Biochemist: Which surface does this minibinder cover on its target, a trafficking protein particle complex subunit from a flowering plant?

The target is: MIVCIAVVGHQNNPLYLQSFTEADDALKLHHIVHCSLDVIDERVNNPKKTGSTLNETYLGLLYPTENYKVYGYLTNTKVKFILVTTHLDVRDADVRNFFRRFHSAYVDAVSNPFHVPGKKITSQTFAERVSTIVKSFGLSSAV

The starting binder is: GLERKIEKLRRFLGERADRIVEYFRRESRKYGINLEREFDELLWFYFQLNGEDELAEEVQRVLAQ

Predicted complex (target, then binder):
């Protein structure tokens, strides 16, 4: 189950946040996002581990916690996607598919001529597409 | 400082500001979050998670004054 999806800009500035849990978790999610940024920065700055071109790179599991798994994706423009899931039955292939679909939605949202580059994403269409992608997460494996 | 930002928030949101600040103070220790440094971004997270996108931006403007 997906808990949260975040988009963080090149300068580590948050651009989008959507949660599928209660809002009183704001400090937990803030902590998770910032820990994730530290892990991503380490992987970028240590390219010997990655083979180092860093094109639209699925980073995989960044770290587990007691209750959540955290996955990363880095676009070629150095925008970061951070996906937080529950601990249960999350397959790498499902996360890769999520990021592929999410990245497509992101590109469409920021290619809109009314979107200001580097600014927060406020598109209602984007939020609706994200909700659809989240609802479909893992369903093929469960049905 | 933090106390000045809290006072601005209280003028803007009334008693809701006090409930938010109490929540932040109580929970920030749990995650090692420095409220003095992180207050503005924590407020943005809080209002975004509540679905209050316009309020999230307005609070940022209020605190910057």
């Amino acid at each position: 189950m997906i808990v949260c999806i975040a988009v963080v800009g090149h300068q580590n500035n948050p651009l989008y946040l959507q949660s599928f849990t209660e809002a009183d978790d704001a400090l937990k999610l803030h902590h998770i996002v910032h820990c994730s940024l530290d892990v991503i920065d380490e992987r970028v700055n240590n390219p010997k581990k990655t083979g180092s071109t860093l094109n639209e790179t699925y980073l995989g599991l960044l770290y587990p916690t007691e209750n959540y798994k955290v996955y990363g994706y880095l676009t070629n423009t150095k925008v970061k996607f951070i996906l937080v899931t529950t601990h249960l039955d999350v397959r790498d292939a499902d996360v890769r598919n999520f990021f592929r679909r999410f990245h497509s939605a992101y590109v469409d949202a920021v290619s809109n001529p009314f979107h200001v580059p580097g600014k927060k994403i406020t598109s209602q269409t984007f939020a609706e597409r994200v909700s659809t992608i989240v609802k479909s997460f893992g369903l093929s494996s469960a049905v | 400082g933090l106390e000045r930002k809290i006072e601005k928030l209280r003028r803007f949101l009334g008693e809701r500001a006090d409930r938010i600040v109490e929540y932040f103070r109580r929970e920030s220790r749990k995650y090692g979050i420095n409220l003095e440094r992180e207050f503005d971004e924590l407020l943005w997270f809080y209002f975004q998670l509540n679905g209050e996108d316009e309020l999230a931006e307005e609070v940022q403007r209020v605190l910057a004054q």

Structural biologist: A helical stretch from Ala23 to His34, plus a neighbouring strand and loops. All structures and outcomes here are computed, not measured.

Biochemist: In the binder, are Ser28 to Ala, Leu42 to Val and Gln60 to Glu worth making?

Structural biologist: Probably; a binding gain is predicted, making this the best design so far. Position 28 still grazes target Leu27, and the smaller Val42 still meets target Leu27 and His30. Glu60 gains a salt bridge to target Lys120, which loses its contact with binder Glu57. That charge pairing may help, though it isn't tested alone.

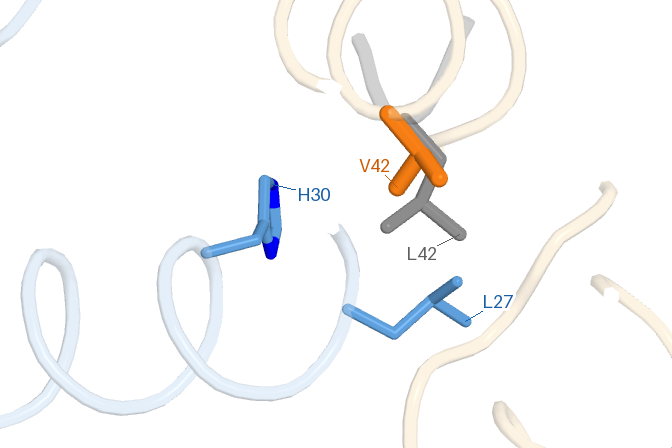
Leu42 to Val, with the old side chain gray, the new one orange, and target Leu27 and His30 blue. Dashes in these pictures mark polar contacts in a single prediction; the description keeps to bonds found in a majority of the models.

Biochemist: Against that design, how would you classify Phe24 to Trp, Tyr31 to Ser and Glu41 to Lys?

Structural biologist: Strongly detrimental in the prediction, with no reliable placement of the binder. Both original rings touch target Leu27, while Glu41 hydrogen-bonds to target His30 and His34. Lysine reverses the charge and cannot accept those bonds.

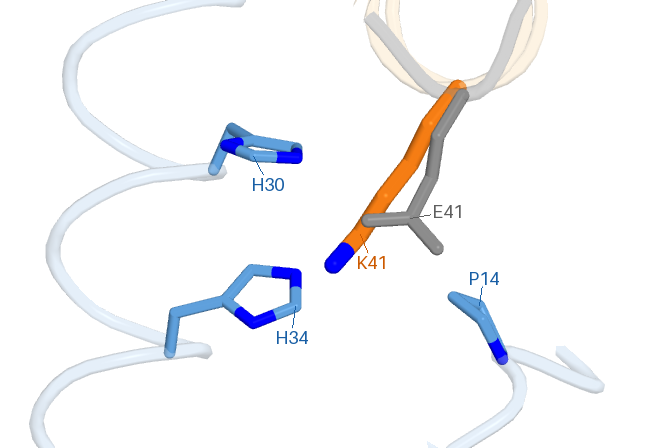
Glu41 to Lys, laid onto the earlier pose, near target Pro14, His30 and His34.

Biochemist: What's the outcome of Gln48 to Met and Leu49 to Ala?

Structural biologist: A predicted improvement, and both are kept. Met48 adds target Tyr16 to glutamine's contact with Leu17, while Ala49 retains target Ala26 but withdraws from Leu17 and Leu29. Flexible, nonpolar methionine plausibly suits that strand, but either mutation could be responsible.

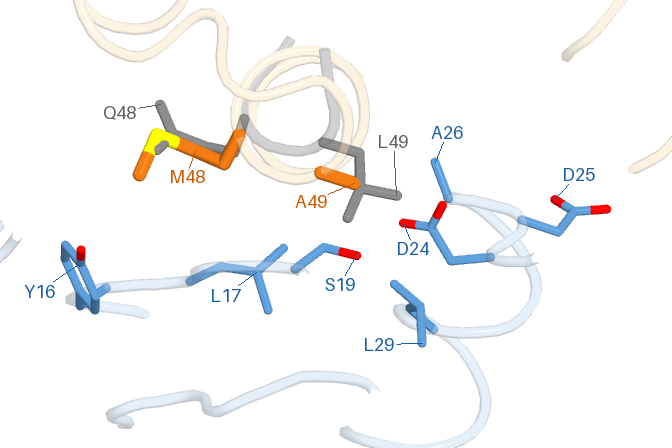
Gln48 to Met and Leu49 to Ala near target Tyr16, Leu17, Ala26 and Leu29.

Biochemist: Are Asp53 to Pro and Leu55 to Ile worthwhile?

Structural biologist: Probably; binding is expected to rise, and both carry forward. Neither position touches the target steadily before or after, so contacts don't explain it.

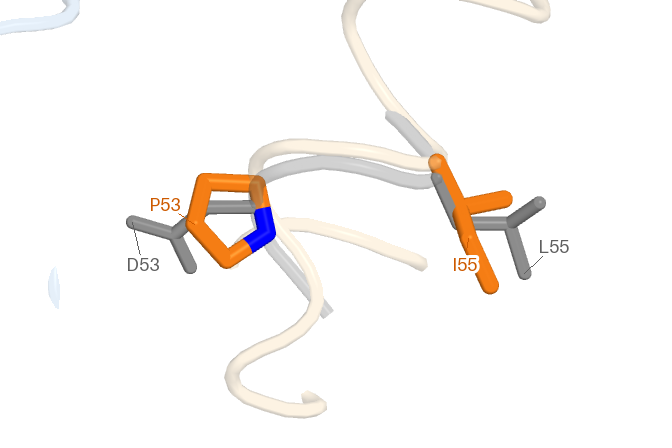
Asp53 to Pro and Leu55 to Ile, with no target residue close enough to draw.

Biochemist: How do you classify Glu27 to Leu, Glu41 to Asp and Glu60 to Asp?

Structural biologist: Severely detrimental to predicted binding, leaving the pose uncertain. Binder Glu27 only brushes target Leu27. The aspartates keep their charge but may be too short for the target's histidines and Lys120.

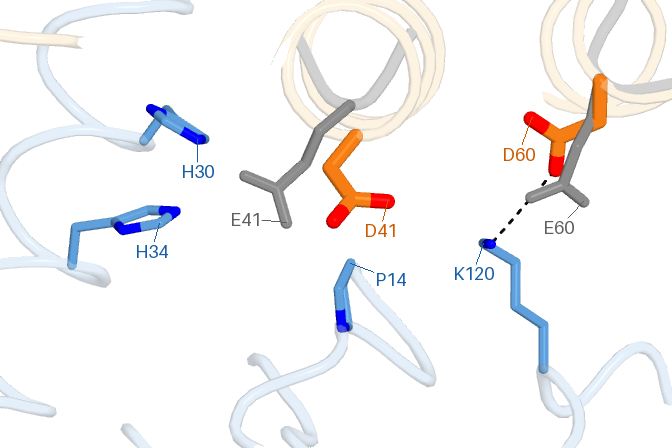
Glu41 to Asp and Glu60 to Asp near target His30, His34 and Lys120.

Biochemist: What comes of Tyr46 to Met and Asn50 to Val?

Structural biologist: A reduction in modelled binding. Position 46 still meets target Ala26, but position 50 loses its light touch on target Ala23. Binder Glu41, Val42 and Trp44 also lose some packing, suggesting their helix sits differently.

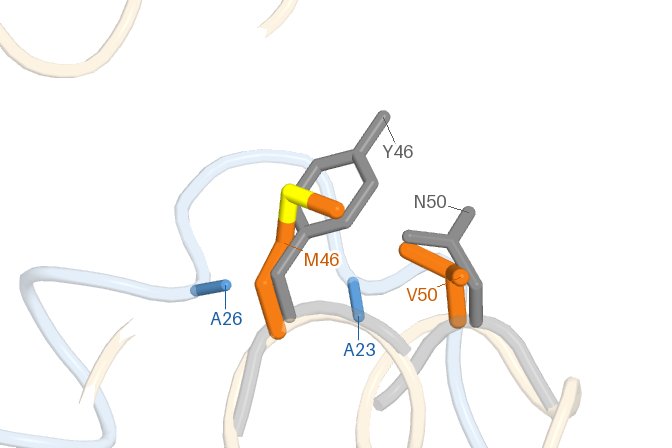
Tyr46 to Met and Asn50 to Val beside target Ala23 and Ala26.

Biochemist: Would Val42 to Tyr with Met48 to Arg pay off?

Structural biologist: Probably not; predicted binding falls sharply, without a dependable pose. Tyrosine may crowd valine's spot against target Leu27 and His30, while arginine brings charge where methionine lies on target Tyr16 and Leu17.

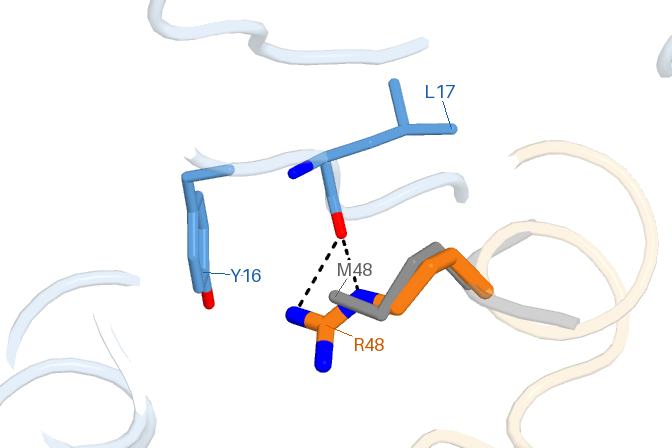
Met48 to Arg beside target Tyr16 and Leu17.

Biochemist: Are Glu38 to Asn, Ala49 to Val and Asn50 to Asp enhancing, neutral or detrimental?

Structural biologist: Neutral, as computed, so they aren't kept. Position 38 loses a faint contact with target His30. Val49 reaches target Ser19 and Ala23 besides Ala26, and Asp50 settles against that same Ala23, with no evident net benefit.

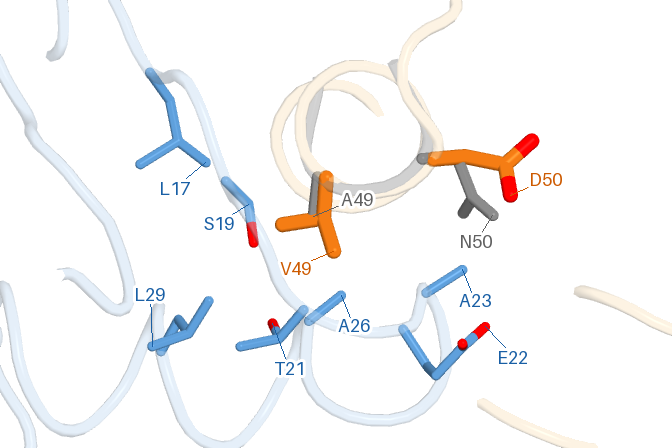
Ala49 to Val and Asn50 to Asp near target Ser19, Ala23 and Ala26.

Biochemist: What happens with Tyr23 to Thr, Phe24 to Tyr and Glu41 to Met?

Structural biologist: A large predicted reduction, and the mutant can't be placed confidently. Threonine may fall short of the target Asp24 backbone that Tyr23 bonds to, and methionine cannot replace glutamate's hydrogen bonds. Position 24, previously against target Leu27, also gains a hydroxyl.

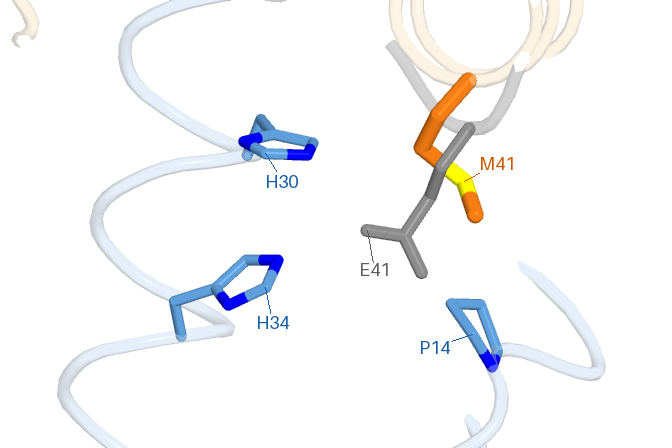
Glu41 to Met near target Pro14, His30 and His34.

Biochemist: Is it worth trying just Tyr31 to Ser and Glu41 to Lys?

Structural biologist: Probably not; binding is predicted to plunge, again with no trustworthy pose, even with binder Phe24 intact. Serine is unlikely to cover target Leu27, Lys28 and His31 as tyrosine does, and lysine probably disrupts the histidine bonds. Their shares can't be separated.

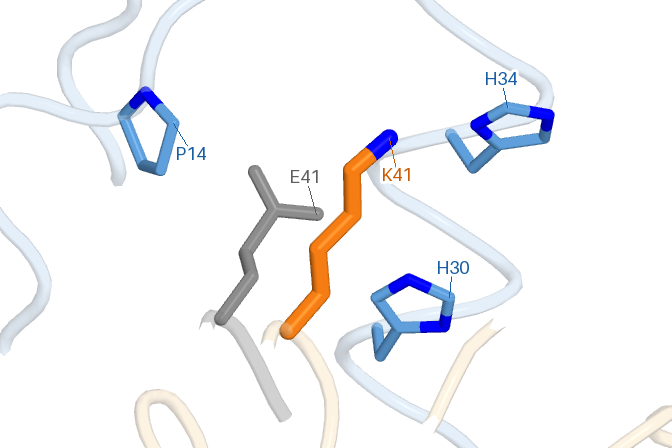
Glu41 to Lys beside target Pro14, His30 and His34.

Biochemist: How would you class Glu27 to Asp, Ile33 to Val and Asn34 to Asp?

Structural biologist: Enhancing, by prediction; this becomes the best design so far. Asp27 still skims target Leu27, Val33 touches target Leu27 and His30 more lightly than isoleucine, and position 34 stays off the interface. Binder Ala49 also loosens from target Ala26. These contacts don't account for the gain.

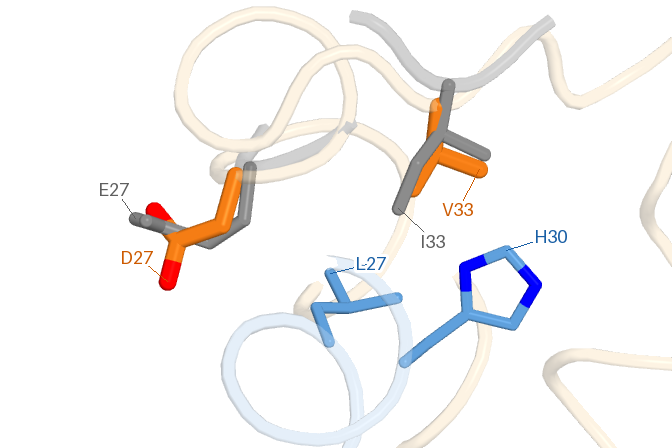
Ile33 to Val and Glu27 to Asp near target Leu27 and His30.

Biochemist: What's the result of Tyr23 to Glu, Tyr46 to Phe and Asn50 to Phe?

Structural biologist: A steep drop in expected binding. Tyr23's hydrogen bonds to the backbone of target Asp24, Ala26 and Leu27 give way to a glancing contact with target Asp25. Binder Asp27 also nears that aspartate, so repulsion may contribute. Phe46 keeps target Ala26, while Phe50 loses target Ala23.

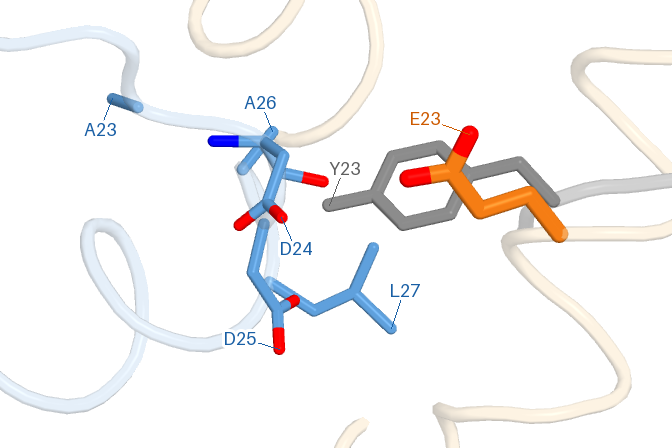
Tyr23 to Glu near target Asp24, Asp25, Ala26 and Leu27.

Biochemist: Are Tyr23 to Leu and Tyr31 to Ile worth it?

Structural biologist: Probably not; a large loss is predicted. Leu23 rests on target Asp24, and Ile31 still covers target Leu27, Lys28 and His31, but both positions lose their hydrogen bonds. Nonpolar contact alone seems insufficient, despite extra packing nearby.

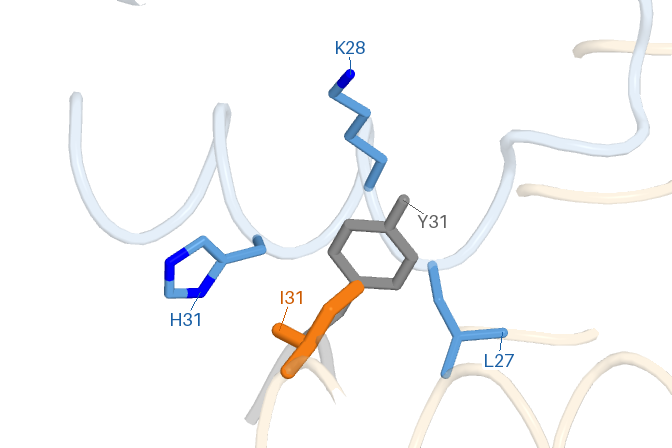
Tyr31 to Ile beside target Leu27, Lys28 and His31.

Biochemist: How do Val42 to Leu and Ala49 to Tyr rate?

Structural biologist: Strongly detrimental, as modelled. Leu42 keeps valine's partners. Tyr49 spreads across target Ser19, Ala23, Asp25, Ala26 and Leu29, bonding to the Ala23 backbone. However, binder Tyr46 loses target Ala26, and binder Tyr31 its hydrogen bond, so the added bulk may displace other contacts.

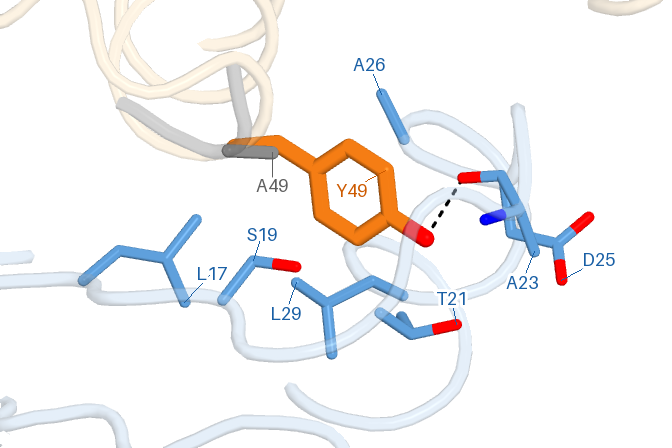
Ala49 to Tyr near target Ser19, Ala23, Asp25, Ala26 and Leu29.

Biochemist: What follows from Glu38 to Ile, Glu41 to Gln and Glu57 to Leu?

Structural biologist: A major predicted reduction. Ile38 and Leu57 sit more closely on target His30 and Thr122, respectively. Gln41 still bonds to both histidines but stops packing against His30, and binder Tyr23 loses much of its hold. Charge at 41 may matter, although all three mutations remove an acid.

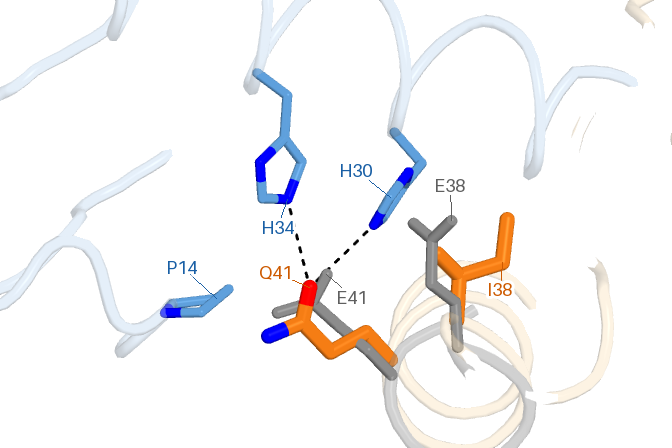
Glu41 to Gln and Glu38 to Ile near target Pro14, His30 and His34.

Biochemist: Would Ala28 to Ser, Val33 to Ile and Val59 to Ala be useful?

Structural biologist: Not for binding; little change is expected, so they're left out. Position 28 still grazes target Leu27, and 59 has no steady partner. Ile33 regains packing on target Leu27 and His30, while binder Val42 loses that leucine.

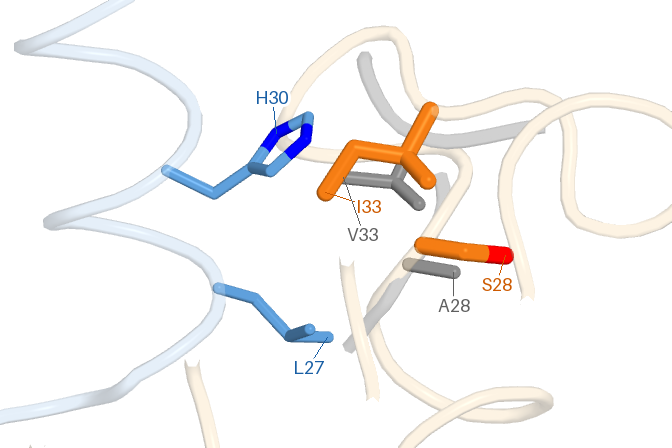
Val33 to Ile and Ala28 to Ser near target Leu27 and His30.

Biochemist: How would you classify Phe45 to Tyr with Glu57 to Asp?

Structural biologist: Neutral in the prediction, so the best design so far stands. Tyr45 loses target Pro14 but keeps Leu17, Leu29, His30 and Val33, suggesting that patch tolerates a hydroxyl. Asp57 gives up only a marginal contact with target Thr122.

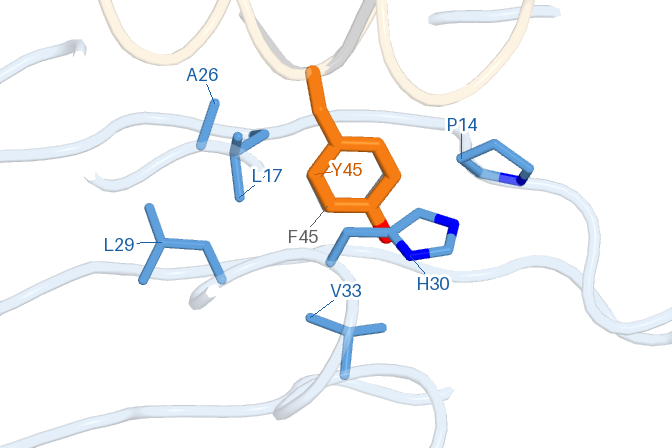
Phe45 to Tyr among target Pro14, Leu17, Leu29, His30 and Val33.

Biochemist: What's the outcome of Glu41 to Phe and Phe45 to Trp?

Structural biologist: A large reduction in computed binding, with no convincing pose. Phenylalanine cannot reproduce glutamate's bonds to the target histidines, and tryptophan may overfill the patch Phe45 occupies.

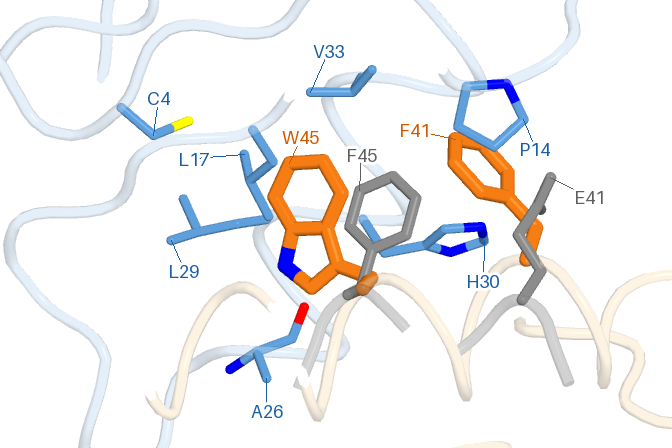
Phe45 to Trp and Glu41 to Phe near target Pro14, Leu17, Leu29, His30 and Val33.

Biochemist: Which design is best overall?

Structural biologist: The mutant that adds Asp27, Val33 and Asp34 to the retained Ala28, Val42, Glu60, Met48, Ala49, Pro53 and Ile55. It is predicted to bind far better than the start, with a confidently modelled interface.

Its sequence is: GLERKIEKLRRFLGERADRIVEYFRRDARKYGVDLEREFDEVLWFYFMANGEPEIAEEVERVLAQ

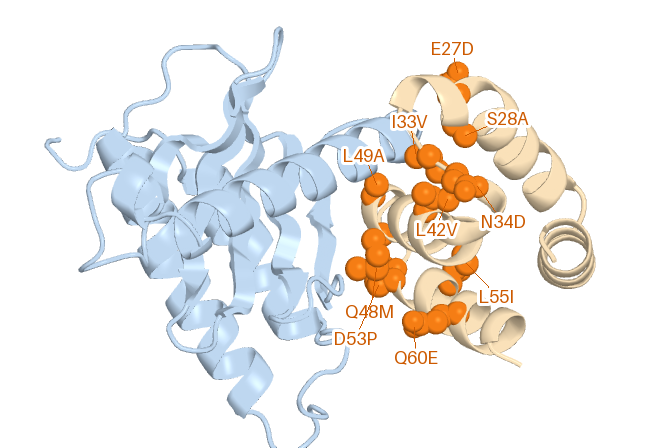
The final complex, with the target pale blue, the binder pale orange and side chains that differ from the start as orange spheres.

Biochemist: So what does this target want from a binder?

Structural biologist: The predictions favor binder Tyr23 and Tyr31, which combine hydrogen bonds with packing around target Leu27, alongside binder Phe24. They favor Glu41 facing target His30 and His34; every mutant replacing it fares far worse, though none changes it alone.

Binder Trp44, Phe45 and Met48 supply nonpolar cover around target Leu17, with tyrosine apparently tolerated at 45. Binder Tyr46 and Asn50 rest on target Ala26 and Ala23, and binder Glu60 pairs with target Lys120. Because the mutations come in groups, individual preferences remain inferences, but the predictions favor small side chains at 42 and 49, and argue against bulky rings there, an acid at 23 near target Asp25, or trading hydrogen bonds for nonpolar contact.